User: The target is an HPt domain-containing protein from Roseburia.

Target sequence: MLTHEFEIRKSSVEMERNMTLSECYEEMGADLHEVLRRLKTEERIGKFLKLILKDTNYESLCKALEEKNYEQAFTYIHNLKGLAMNLGLTPLLVPAQELCEELRDGEPERELKPLLDEVAAAYQKVLGIVERLD

Starting nanobody sequence: QVQLAETGGGLVQPGGARTLSCAASESKRIFDSMGWYRQAPGKPRELVAEITIIGSTKYGDSLKGRFTISRDNAANTVNLQMNNLAPEDTALYYCNARRPRAGEPYDYWGQGTQVTVSS

Backbone model:
């Protein structure tokens, strides 16, 4: 009868909203093992990951770059890089490190768009995954 | 183009130590992983050590405990500390780096630096 389907659907909805920490790291293309070794518990890692949803460094980076304020842009990308490093977000960390080095000495020596596009794509992917973390 | 430059090779006595260093020619090109492979005469090239940008390490099976890999992301360098060297460690040591990006090579290789452990 239909009552059994209601019970199953309720459980499915709860499962669909939730990703485990391991699933989040796998989908991000990042290594949970090293992060777990450093931060000790999945609960702590999950708590820190969810803080990404409140972080403003990416938005501030974009604003600074639009204003060609490369000194401020360096500060914000350096902060974003540190966040990626602490949480083991390799797909974000690599392009963030490159953008950080390009901006370290002021006005960039090469076109930033390819690097910024990589950072943007990785950052948006991280946000979308973290929003599904239980 | 990115070129990897190895330093630190040479002749060493058994039981001795050496540090190999590798630097990228374009210091702002950051790699997902960097590492070392080696090839002794008559043997296939084998993994010595690999380290990712977040510090995760992997070592060849026969090398655990004697070799330590480390990396400086900002300087874009990788180092291999080799301790208690033995004649079987005699080989050409190659720096390797990986940076999977569209339109670029997946792997980069150095020309190699020779480590010779004399008996």

Reply: All structures and binding outcomes discussed here are computed predictions, not measurements.

User: What does I30L/I54T do to the nanobody?

Reply: It is predicted to weaken binding greatly. In the parent sequence, I30 in CDR1 rests against target V94, Q97 and E98, with a backbone hydrogen bond to E98. I54 in CDR2 contacts target E34 and G88, with a backbone hydrogen bond to R38. The variant cannot be placed reliably, so its contacts are unknown. Leucine's different branching or threonine's polarity could disturb the fit.

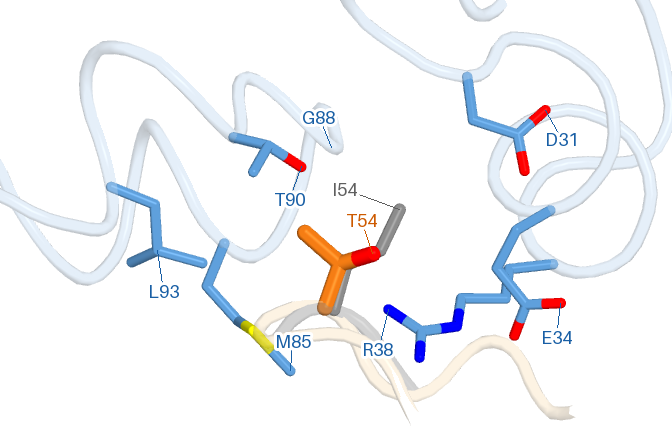
I54T overlaid on the parent pose near target E34, R38 and G88, with the old side chain gray, the new one orange and target residues blue. These views use one predicted model apiece and draw its polar contacts as dashes; the text counts only contacts that most of the models share.

User: What about I54H/S56Y?

Reply: This variant is a far poorer predicted binder, with no dependable pose. Histidine puts a polar ring where aliphatic I54 sits, while tyrosine replaces a small CDR2 serine that hydrogen bonds to target D31. Either ring may be hard to accommodate.

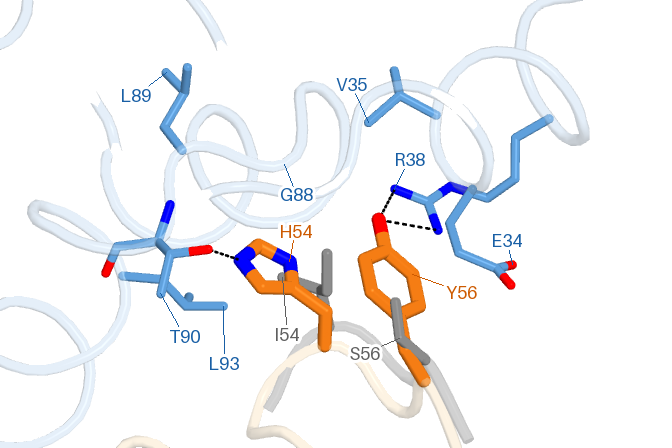
I54H/S56Y near target E34, R38, G88 and T90.

User: How does I30N/I54K fare?

Reply: Predicted affinity decreases sharply. Both isoleucines give way to polar side chains, one of them charged, and no clear binding mode remains. Losing nonpolar contact around target V94 and G88 is a plausible cause.

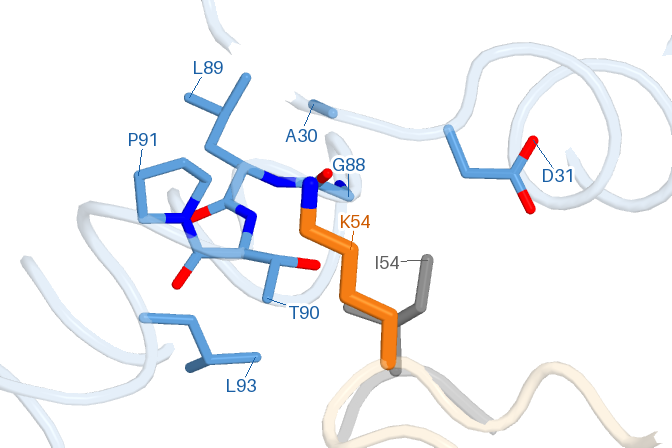
I54K overlaid on the parent pose near target D31, G88 and T90.

User: And I30N/G55H?

Reply: It is strongly disfavored by the calculation, and the nanobody's placement is uncertain. G55 in CDR2 only grazes target E34 and R38, but histidine could crowd them or restrict the loop. Alternatively, losing I30's nonpolar contact may be enough.

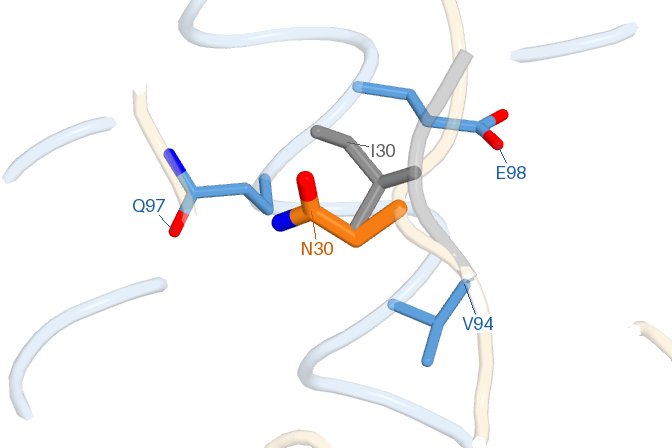
I30N overlaid on the parent pose beside target V94, Q97 and E98.

User: What happens with I30N/S56Y?

Reply: The pair is computed to be very unfavorable. It replaces the side chains that meet target V94 and D31, leaving no trustworthy pose. Every variant with I30N fares badly, which suggests that this position needs a nonpolar residue, although the substitution is never tested alone.

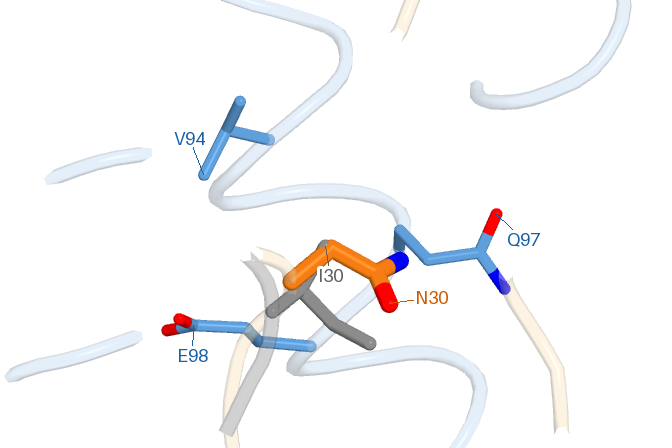
I30N superimposed on the parent pose, with target V94, Q97 and E98.

User: What does I54L/R101G do?

Reply: Predicted affinity increases, and this becomes the parent sequence. L54 keeps the contact with target E34 and meets T90 and L93 in place of G88 and R38, so leucine's shape may suit this partly nonpolar patch. In CDR3, G101 gives up arginine's salt bridge to target E118 and makes no lasting contact.

Elsewhere, binder R29 gains a salt bridge to target E98, while binder T52 and S56 gain hydrogen bonds to target E34 and R37, respectively. Binder K28 loses its packing against target E101 and E102, as does binder I53 against target V94. The interface appears to resettle, and neither substitution can take sole credit.

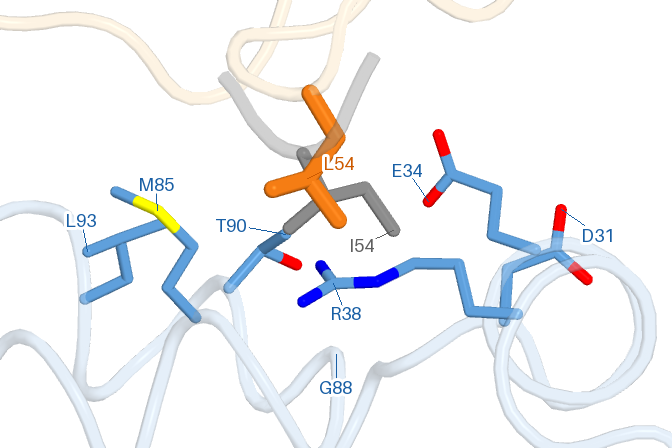
I54L among target E34, G88, T90 and L93.

User: How about R29F/P100I?

Reply: It is a much poorer predicted binder. In the parent sequence, R29 in CDR1 forms salt bridges with target E98 and E118, and P100 in CDR3 lies against target P91 and V94. The variant has no reliable pose. Phenylalanine cannot replace those charge pairs, and isoleucine may reshape CDR3.

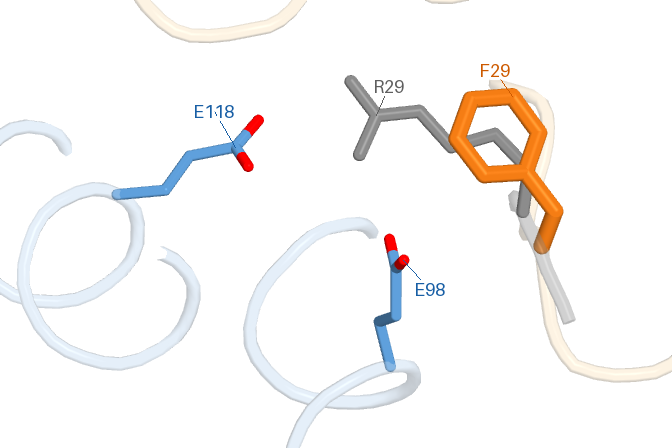
R29F with target E98 and E118.

User: What is the outcome for K28D/P100L?

Reply: It is predicted to weaken binding severely, leaving the new contacts unresolved. K28 in CDR1 pairs with target E109, which aspartate would be expected to repel. Leucine may also fit poorly where proline meets target P91 and V94.

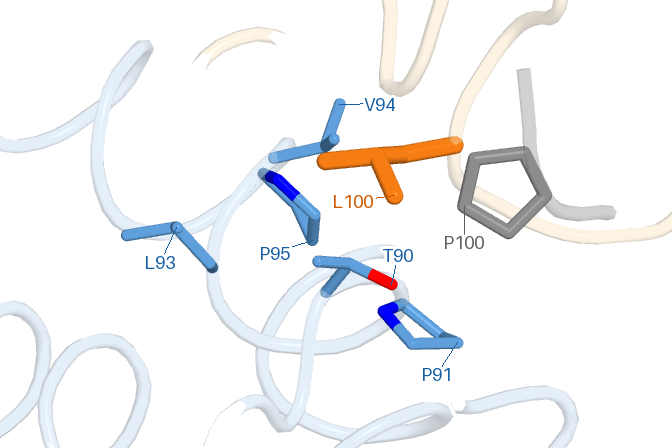
P100L overlaid on the parent pose near target P91, V94 and P95.

User: And R29N/P100W?

Reply: The calculation strongly disfavors it and settles on no pose. Asparagine lacks the reach and charge that R29 offers target E98 and E118, while tryptophan may be too bulky beside target P91 and V94.

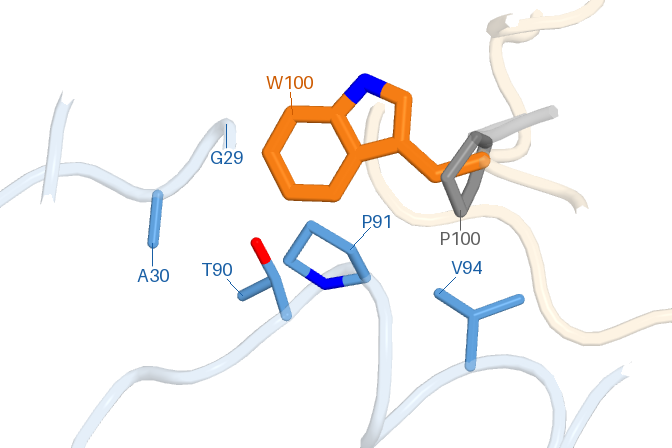
P100W overlaid on the parent pose near target T90, P91 and V94.

User: What does R29M/R99W change?

Reply: Predicted affinity decreases steeply. Binder R29 and CDR3's R99 both form salt bridges with target E98 and E118, and both replacements are neutral. No credible complex emerges, plausibly because this acidic patch loses both partners.

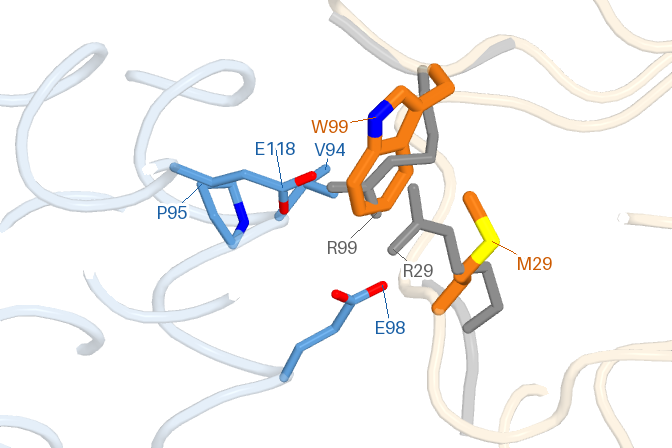
R29M/R99W overlaid on the parent pose near target V94, E98 and E118.

User: How does F31W/D32K compare?

Reply: It is a better predicted binder and becomes the parent sequence. In CDR1, W31 only brushes target V94, as phenylalanine does. D32 makes slight contact with target T90 and V94, whereas K32 packs against both and hydrogen bonds to the backbone of target G29. Binder L54 also gains contact with target G88. Lysine's reach and charge may suit this surface, but the trial does not separate its effect from tryptophan's.

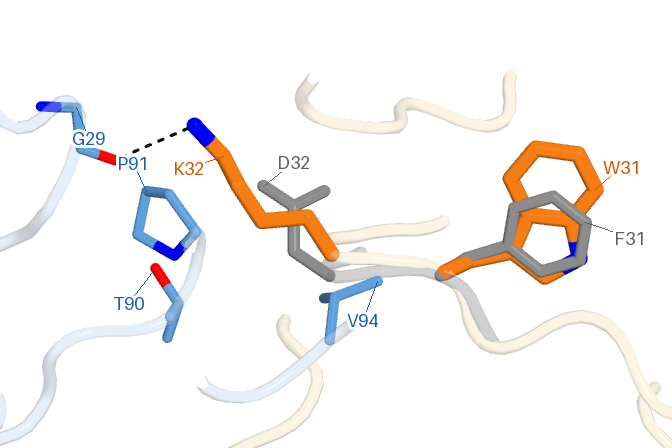
F31W/D32K beside target G29, T90 and V94.

User: What about R29Q/T52V?

Reply: This pair is computed to be highly unfavorable, with no well-defined pose. Glutamine cannot keep R29's salt bridge to target E98. In CDR2, valine matches threonine's size but lacks the hydroxyl that probably supplies the hydrogen bond to target E34. Either loss could matter.

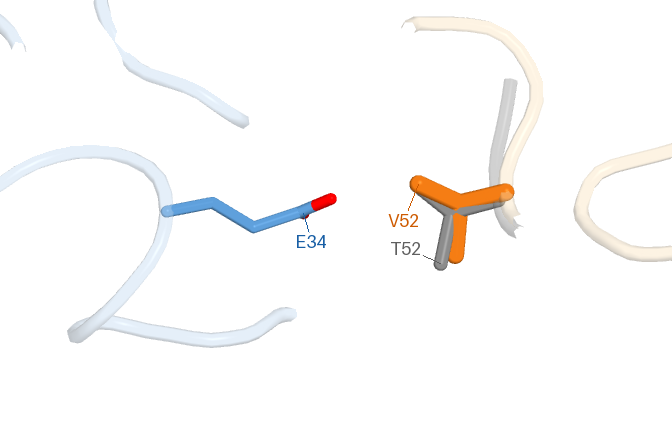
T52V overlaid on the parent pose beside target E34.

User: What follows from I30E/R99K?

Reply: Binding is predicted to weaken greatly, and the variant's contacts cannot be assigned. Glutamate brings negative charge to where I30 lies against target V94 and E98. Lysine keeps R99's charge but may not span target E98 and E118 as arginine's broader tip does.

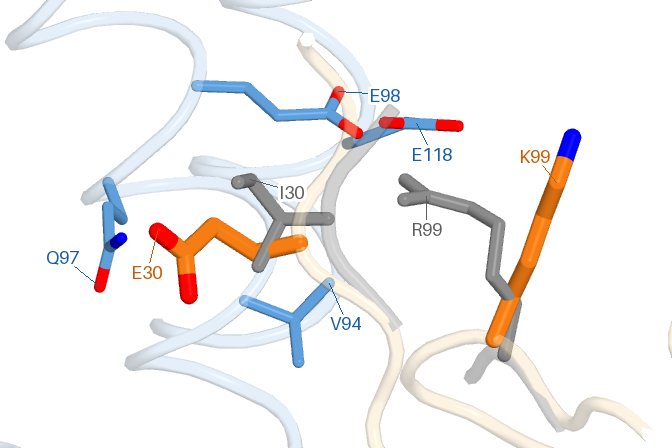
I30E/R99K overlaid on the parent pose near target V94, E98 and E118.

User: And L54T/P100Y?

Reply: The result is a far poorer predicted binder that lacks a reliable placement. In the parent sequence, L54 nestles among target E34, M85, G88, T90 and L93, a site that the shorter, polar threonine may underfill. Tyrosine could also crowd target P91 and V94, where P100 sits.

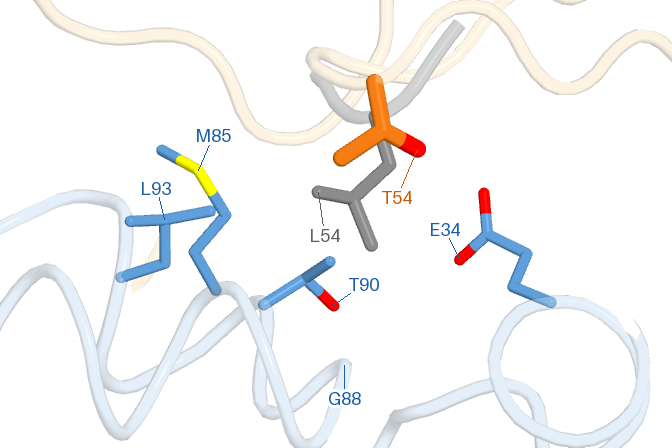
L54T overlaid on the parent pose among target E34, M85, G88, T90 and L93.

User: How does I30V/P100G fare?

Reply: It is favored by the calculation and is carried forward. V30 keeps isoleucine's contacts with target V94, Q97 and E98, including the backbone hydrogen bond, perhaps because both side chains are nonpolar and beta-branched. G100 loses proline's contacts with target P91 and V94.

Binder K28 gains packing against target E101, and binder R99 against target E98. Meanwhile, binder K32 loses its hydrogen bond to target G29, and binder T52 and I53 stop packing against target E34 and T90, respectively. These mixed changes do not clearly explain the gain.

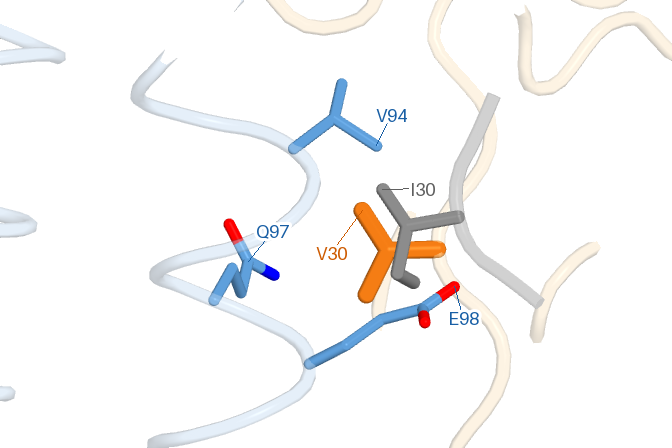
I30V beside target V94, Q97 and E98.

User: Which design is best overall?

Reply: The one carrying I30V/F31W/D32K/I54L/P100G/R101G is a far better predicted binder than the start, and its interface is modelled with confidence.

Final sequence: QVQLAETGGGLVQPGGARTLSCAASESKRVWKSMGWYRQAPGKPRELVAEITILGSTKYGDSLKGRFTISRDNAANTVNLQMNNLAPEDTALYYCNARRGGAGEPYDYWGQGTQVTVSS

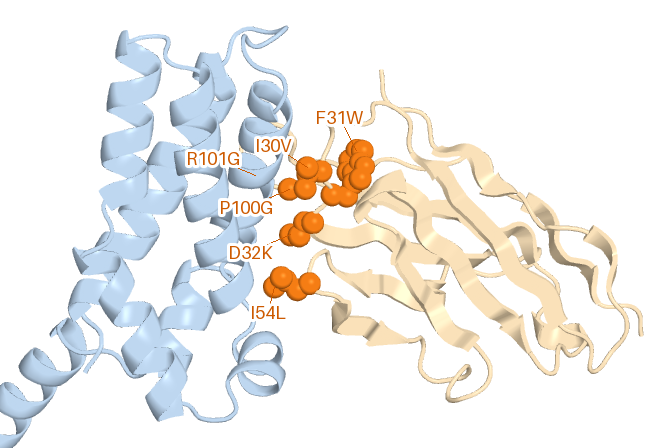
The final complex, with the target pale blue, the binder pale orange and side chains that differ from the start as orange spheres.

User: What does this target want from a binder?

Reply: The predictions favor two aliphatic anchors: valine or isoleucine at binder position 30, against target V94, Q97 and E98, and leucine at binder position 54, against target E34, M85, G88 and L93. Binder I53 and K32 add packing against target L93 and T90, respectively.

They also favor positive side chains facing the target's glutamates, with binder K28 paired to E102 and E109, R29 to E98, and R99 to E98 and E118. Small hydroxyl-bearing residues at binder positions 52 and 56 suit target E34, and glycine is accepted at binder positions 100 and 101.

The calculation disfavors variants with polar residues at either anchor, bulky residues at 100, lysine at 99, or loss of positive charge at 28, 29 or 99. Because every trial pairs two substitutions, these preferences for individual positions remain inferences.